# Reshaping a minibinder against an RNA ligase domain-containing protein

Target sequence, possibly a single domain of the protein: MEFKAWPKTPRLSNERYWVTEKIDGTNACIVIQDGEFACQSRNKFITPEDDNYGFARWAYAHKDELLKLGEGYHYGEWWGNGIQRGYDKAGKHFSLFDVVRWNPDNPNRPDCVSVVPLLGNFSPVDLDEVLQDLSTNGSKAAPGFMRVEGVVVFSQLTRQRYKVILDK

Starting minibinder, 65 residues: EKIIIEFFDDKGKLVGTAIIEKMSDNSWTLHFPGRRVELDGIKDLEEVEEIAEFFFYALYYNKLR

Here is the predicted structure of the unmutated complex.
Amino acid sequence: MEFKAWPKTPRLSNERYWVTEKIDGTNACIVIQDGEFACQSRNKFITPEDDNYGFARWAYAHKDELLKLGEGYHYGEWWGNGIQRGYDKAGKHFSLFDVVRWNPDNPNRPDCVSVVPLLGNFSPVDLDEVLQDLSTNGSKAAPGFMRVEGVVVFSQLTRQRYKVILDK
Amino acid sequence: EKIIIEFFDDKGKLVGTAIIEKMSDNSWTLHFPGRRVELDGIKDLEEVEEIAEFFFYALYYNKLR
């Protein structure tokens, strides 16, 4: 048996990470598995009859388009009118969290969904500038809306997400 | 439960502080001026301290040696 030393853990400050706008709505999920279509809120399966802010009703009404997402659990934020900050929206929107898979140029992304705003792939030294931009210029998800919540920072190396919230 | 963490430069000068607050067995809040960072799924305080150093550098001290 050959001796091998454990390599040093890379410092988080030397890595690049994805930063998205944190949208203040409610967690939702489209589940496509084994030929079945279902919806989740944060804590349970939901249906048009036992719904959460109308997400399941919206999802079942768009089922044929949403099936283009393919097999899996597709997590996102259900947000807009009547949900938390509301963003001065007239309606509600579903924005997927997986910005790498569902970037704006992906032709397989259903037209009825969006992605959370990808602010970029940054080193640690850029994060303060990203937050200052949101504070100064407002939401990217809802242009003109100034009461932004913050960002989500995702490390591809550790696969951890960190919520960075603006305290005001 | 709150822990004060202090940050020093390479000459030993104090350059900032943060508060690590334990919310549960595996949930923490890092408090910085004007911002907070919410962490889930981490039990080890040493890992939380490393993350706090990362965010201190990223948010307030652009150069960490």
């Amino acid at each position: 048996m050959e001796f091998k030393a454990w390599p040093k853990t890379p410092r988080l400050s030397n890595e690049r990470y994805w930063v998205t706008e944190k949208i203040d709505g409610t967690n939702a999920c489209i589940v496509i598995q084994d030929g079945e279509f279902a919806c989740q809120s944060r804590n349970k399966f939901i249906t048009p009859e036992d719904d959460n802010y109308g997400f399941a009703r919206w999802a079942y009404a768009h089922k044929d388009e949403l099936l283009k997402l393919g097999e899996g659990y597709h997590y996102g934020e259900w947000w807009g009118n009547g949900i938390q900050r509301g963003y001065d929206k007239a309606g509600k929107h579903f924005s997927l969290f997986d910005v790498v898979r569902w970037n704006p140029d992906n032709p397989n992304r259903p037209d009825c969904v969006s992605v959370v705003p990808l602010l970029g792939n940054f080193s640690p030294v850029d994060l303060d500038e990203v937050l200052q931009d949101l504070s100064t210029n407002g939401s990217k998800a809802a242009p003109g809306f100034m009461r932004v919540e913050g960002v989500v920072v995702f490390s591809q190396l550790t696969r951890q997400r960190y919520k960075v919230i603006l305290d005001k | 439960e709150k822990i004060i963490i202090e940050f020093f430069d390479d000459k030993g000068k104090l350059v900032g502080t943060a508060i690590i607050e334990k919310m549960s067995d595996n949930s923490w809040t890092l408090h910085f001026p004007g911002r907070r960072v919410e962490l889930d799924g981490i039990k080890d305080l040493e890992e939380v301290e490393e993350i706090a150093e990362f965010f201190f550098y990223a948010l307030y001290y652009n150069k960490l040696r």

The site on this RNA ligase domain-containing protein combined an exposed strand with a neighboring helix. The binder's fourth strand and the loop before it formed backbone hydrogen bonds with target K163, I165 and D167. The binder's helix covered a largely nonpolar patch that included target L12, Y17, P124, L127, Y162 and V164, bordered by the target's acidic D126, D128 and E129.

All structures and binding effects described here were computed, not measured. Every swap was made in the binder and judged against the current lead, initially the starting design.

## 1. E53->Y

The first swap put tyrosine at E53, a binder helix position with no lasting target contact. Predicted affinity was essentially unchanged, and the swap was not kept. The tyrosine did not engage the target either, which probably explains the indifference.

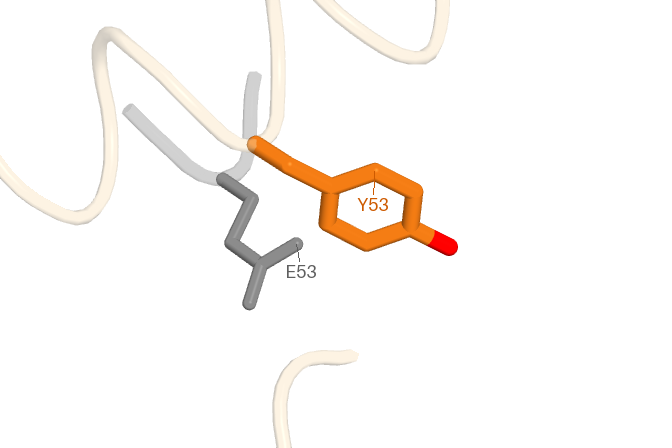
E53->Y, with the old side chain gray and the new one orange; target residues, blue in these close-ups, are too distant to appear here. Only one of the repeated predictions is pictured each time, with dashes for its possible hydrogen bonds; the description keeps to bonds found in a majority of the models.

## 2. R36->Y, E47->I, F55->M

Binder R36 lay against target I165 and formed a salt bridge with D167. Binder E47 grazed target Q160, while binder F55 rested on target L127, Y162 and V164.

The calculation disfavored the combination, and it was dropped. The binder shifted, gaining contacts with target W6, R11 and L157 but losing one with L131. Its Y36 kept the backbone bond without the salt bridge, and its M55 touched target Y17 and Y162 but left L127 and V164. Poorer filling of that nonpolar patch may have contributed, though no swap was isolated.

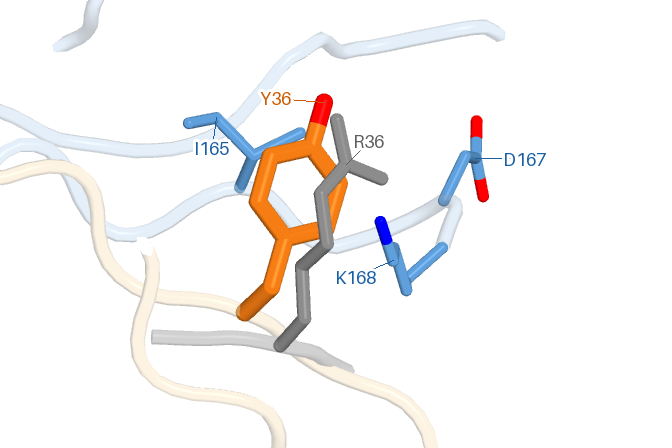
R36->Y beside target I165, D167 and K168.

## 3. E38->D

Binder E38 shared a backbone hydrogen bond with target K163 and laid its side chain across K163 and I165. Shortening it by one carbon was predicted to destabilize the complex, so glutamate stayed.

Aspartate held on to target K163 but no longer reached I165. Binder R36 also lost its salt bridge, although binder R35 gained contacts with target L166 and D167. Since the charge was unchanged, side-chain length was the likely issue.

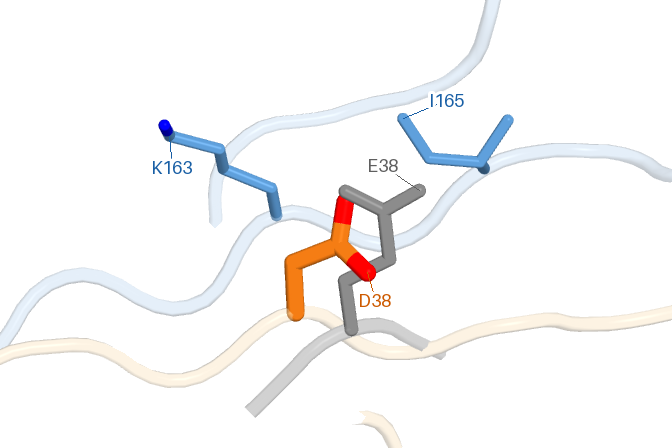
E38->D with target K163 and I165.

## 4. D40->Y, F54->L, A58->Q

Binder D40 only brushed target K163. On the binder's helix, F54 touched target L12, S13, Y17 and P124, and A58 sat against target P124 and L127.

Predicted affinity was far lower, and the starting design remained the current lead. The variant could not be placed reliably on the target. One possibility is that a long, polar glutamine did not fit the nonpolar spot occupied by alanine.

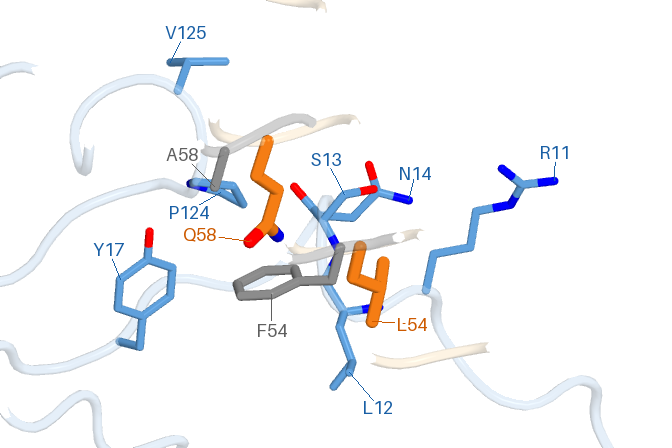
A58->Q and F54->L, overlaid on the earlier design's pose, near target L12, Y17, P124 and V125.

## 5. F54->Q

This round exchanged the binder's aromatic F54, which lay on target L12, S13, Y17 and P124, for a polar amide. The swap was predicted to stabilize the complex, and the variant became the current lead.

Binder Q54 made no persistent target contact, while binder R35 gained one with target L166. These contacts do not readily explain the gain. Perhaps the bulky ring had kept the rest of the binder from settling: a residue can touch the target extensively without helping.

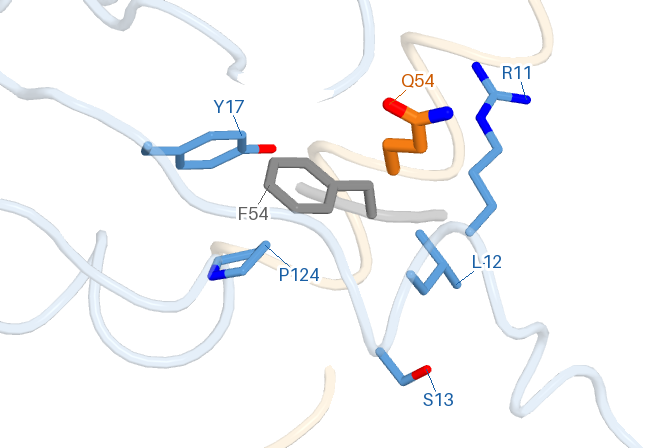
F54->Q with target R11, L12, S13, Y17 and P124.

## 6. R36->F, D40->N, K63->R

In the current lead, R36 covered target I165 and paired with D167. Binder D40 skimmed target K163, and K63, late in the binder's helix, leaned on target D128.

By the model, this variant was much less likely to bind, and it was discarded. Binder F36 retained the I165 contacts but had no charge to offer target D167, and binder N40 was out of contact. Binder R63 gained a salt bridge to target D128, and binder Y57 reached target L12. Removing charges from the strand may have outweighed these gains, but the size of the drop was unexplained.

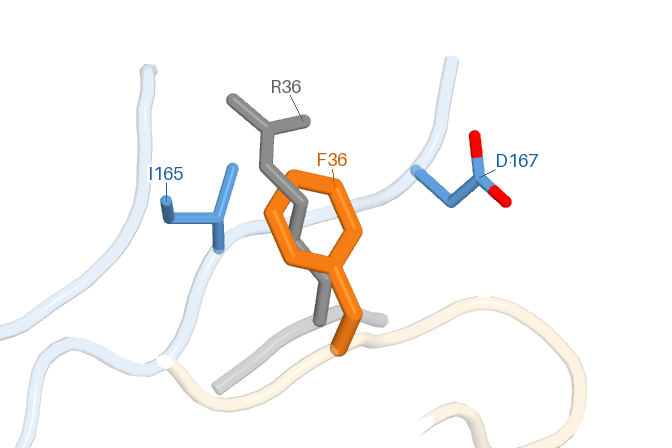
R36->F next to target I165 and D167.

## 7. R35->H, E53->A, N62->F, R65->Q

From the binder's strand, R35 formed a salt bridge with target D128 and stretched over L131 and L166. Binder E53 grazed target P7, binder N62 touched target V125, and the binder's terminal R65 had no regular partner.

The set was strongly disfavored by the calculation and was not retained. Histidine made only glancing contacts and the other new side chains made no steady ones, although binder Q54 gained hydrogen bonds to target E15 and Y17. Histidine may have been too short to span the target's helix and strand, but the other swaps could have shared the blame.

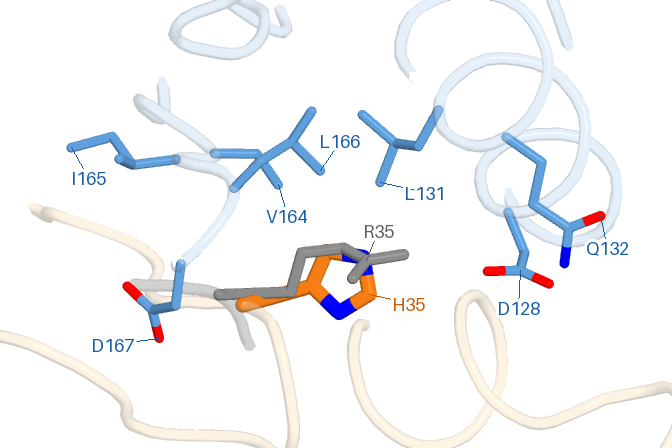
R35->H among target residues including D128, L131 and L166.

## 8. R35->Q, E38->I, K63->E

Binder R35 and K63 both contacted target D128, while binder E38 lay along target K163 and I165. Together, the swaps were predicted to destabilize the complex severely, and the current lead stood.

No dependable bound arrangement emerged. Removing one positive charge and reversing another beside an acidic target helix was a plausible cause.

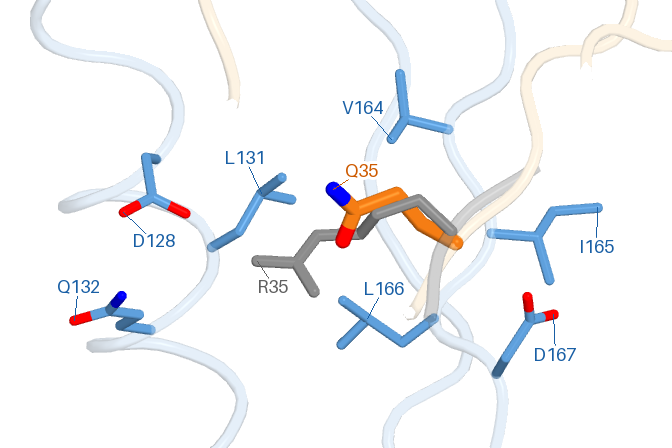
R35->Q with target D128, L131, Q132 and nearby strand residues.

## 9. R36->A, E38->D, K63->R

Binder R36 and E38 both rested on target I165, also reaching target D167 and K163, respectively. Binder K63 touched target D128.

The variant had much lower predicted affinity and was set aside. Its A36 and D38 kept their backbone hydrogen bonds but lost their side-chain contacts, and this time its R63 found no steady partner. Backbone pairing alone seemed insufficient without long side chains covering the target strand.

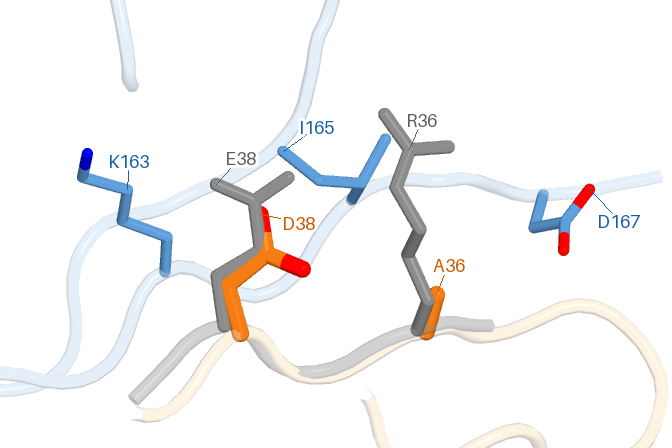
R36->A and E38->D opposite target K163, I165 and D167.

## 10. R36->N, E38->N, A58->V

The same binder strand residues, spanning target K163, I165 and D167, became asparagines. Binder A58, which touched target P124, became valine.

The calculation heavily disfavored this design and gave it no trustworthy placement, so nothing was carried forward. Short strand side chains may again have been costly, and branched valine, a poorer helix former than alanine, may have crowded target P124.

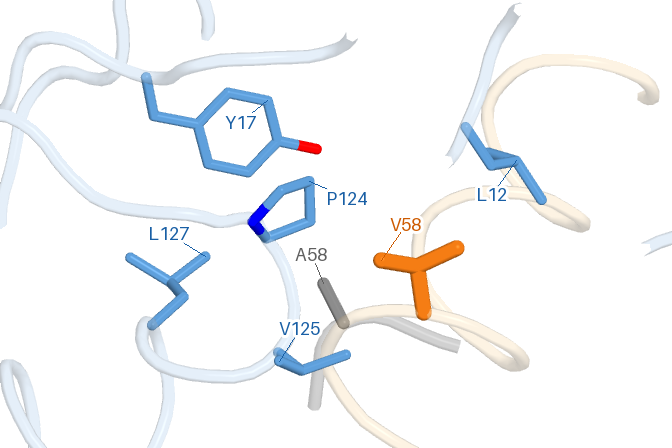
A58->V, superimposed on the earlier design's pose, near target P124, V125 and L127.

## 11. D10->V, V37->L, E38->R, L39->F

D10, in a binder loop, lightly touched target W6. Along the binder's strand, V37 met target V164, E38 met target K163 and I165, and L39 met target Y162.

Binding became far less likely, by the model, and the swaps were rejected. The binder's position was too uncertain to assign contacts. Arginine could have repelled target K163, or the larger nonpolar residues could have disturbed the strand pairing.

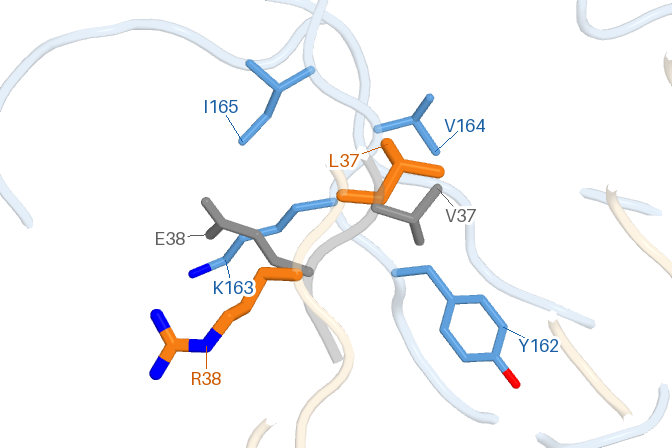
E38->R and V37->L, laid onto the earlier design's pose, with target Y162, K163, V164 and I165.

## 12. E50->Y, E53->L, F55->Y

These swaps all lay in the binder's helix, where E50 had no stable partner, E53 brushed target P7, and F55 nestled against target L127, Y162 and V164.

Predicted affinity fell sharply, leaving the current lead in place. No reliable complex was obtained. Burying a tyrosine hydroxyl in the nonpolar patch was a possible cause, consistent with round 2, although binder F55 was not changed alone in either round.

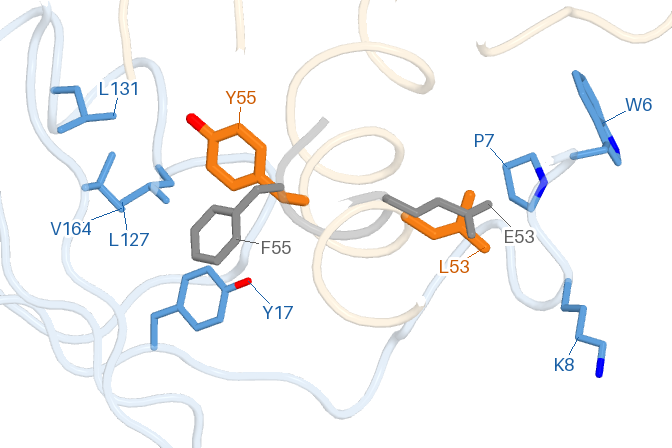
F55->Y and E53->L with target residues including P7, Y17, L127 and V164.

## 13. F8->Y, D9->N, R35->Y

Binder F8 and D9, in the first strand and the following loop, made marginal contact with target W6. Binder R35 paired with target D128 and covered L131 and L166.

The calculation favored the trio, which passed into the current lead. Binder Y8 and N9 had no steady target contact. Binder Y35 still covered target L131 and L166, and replaced the salt bridge with hydrogen bonds to target D128 and Q132. A broad ring with a polar tip plausibly suited this mixed surface, though its contribution was not separated from the other swaps.

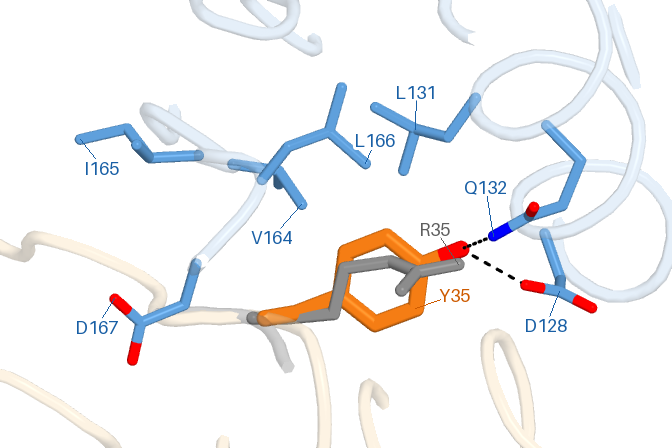
R35->Y facing target D128, L131, Q132 and L166.

## 14. R36->K

Binder R36, lying over target I165 and paired with D167, was exchanged for another long, positive residue. The calculation showed no real preference, so arginine was retained.

Lysine preserved the backbone bond and packing with target I165 but lost the salt bridge. Meanwhile, binder D40 gained one with target K163, and binder Y35 settled against target D128. Either these gains compensated, or covering target I165 mattered more than pairing with D167.

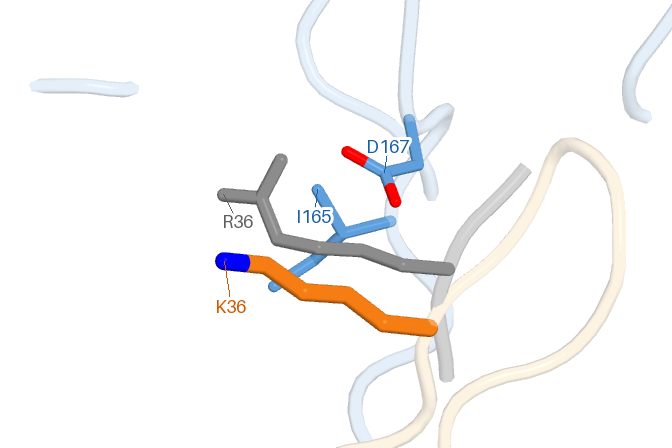
R36->K alongside target I165 and D167.

## 15. K11->R, E50->L, I51->L, N62->K

In the current lead, loop residue K11 and helix residues E50 and N62 had no persistent target contacts. Binder I51 rested on target Y162.

Predicted affinity was higher, and this variant became the current lead. Its R11 and L50 stayed clear of the target, while its L51 kept the contact with target Y162. Binder K62 lay across target V125 and formed salt bridges with D126 and E129, and binder K63 gained one with target D128. Better charge matching along the acidic helix was the likeliest explanation, although no swap was tested alone.

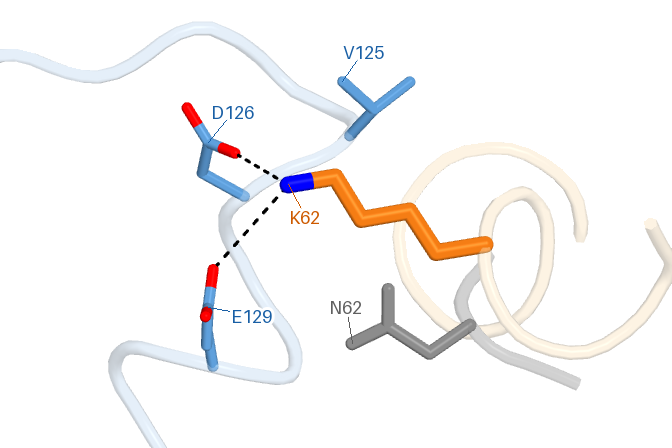
N62->K with target V125, D126 and E129.

## 16. L14->E

L14 sat in a binder loop without a regular target partner. Introducing glutamate left the predicted stability of the complex about the same, and the swap was not adopted. The new side chain also stayed out of the interface, and a salt bridge that appeared between binder E53 and target K4 brought no evident benefit.

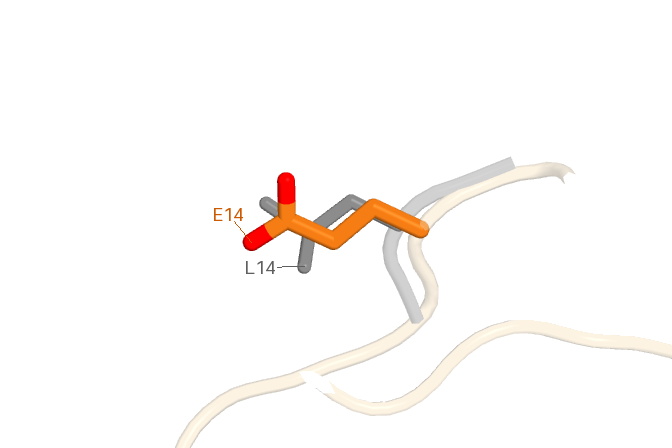
L14->E, with no target residue near enough to be drawn.

## The final design

The best design came from round 15: EKIIIEFYNDRGKLVGTAIIEKMSDNSWTLHFPGYRVELDGIKDLEEVELLAEQFFYALYYKKLR

It carried F54->Q from round 5; F8->Y, D9->N and R35->Y from round 13; and K11->R, E50->L, I51->L and N62->K from round 15. The calculation favored it far above the start and modelled its interface with confidence. In that model, binder Q54 touched target L12, binder Y57 contacted target W6, P7, L12 and V125, and binder Y61 also met target V125.

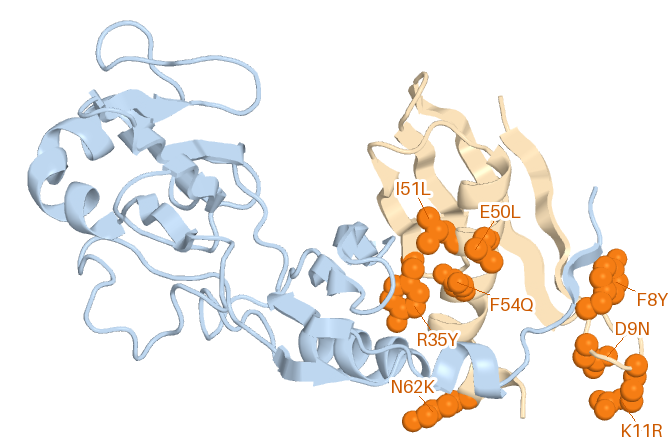
The whole final complex, with the target pale blue, the binder pale orange and side chains that differ from the start shown as orange spheres.

## What this target wants from a binder

The predictions favored a binder strand paired with the target's backbone through G34, R36 and E38. Binder positions 36 and 38 did best with long side chains reaching over target I165: arginine or lysine at 36, and glutamate at 38, where even aspartate was disfavored. At binder position 35, the best designs had tyrosine, covering target L131 and L166 while hydrogen bonding to D128 and Q132.

Beside the strand, the favored designs kept a nonpolar face, finally binder V37, L39, L51, F55, A58 and L59, against target P124, L127, Y162 and V164. At its edge, the calculation preferred glutamine to phenylalanine at binder position 54. Lysines at binder positions 62 and 63 complemented the target's D126, D128 and E129.

The predictions argued against shortening binder residues 35, 36 or 38, enlarging A58, replacing F55, or placing like charges opposite target D128 or K163. Most of those warnings came from combined swaps and remain tentative. Single swaps at binder positions out of contact with the target made little predicted difference.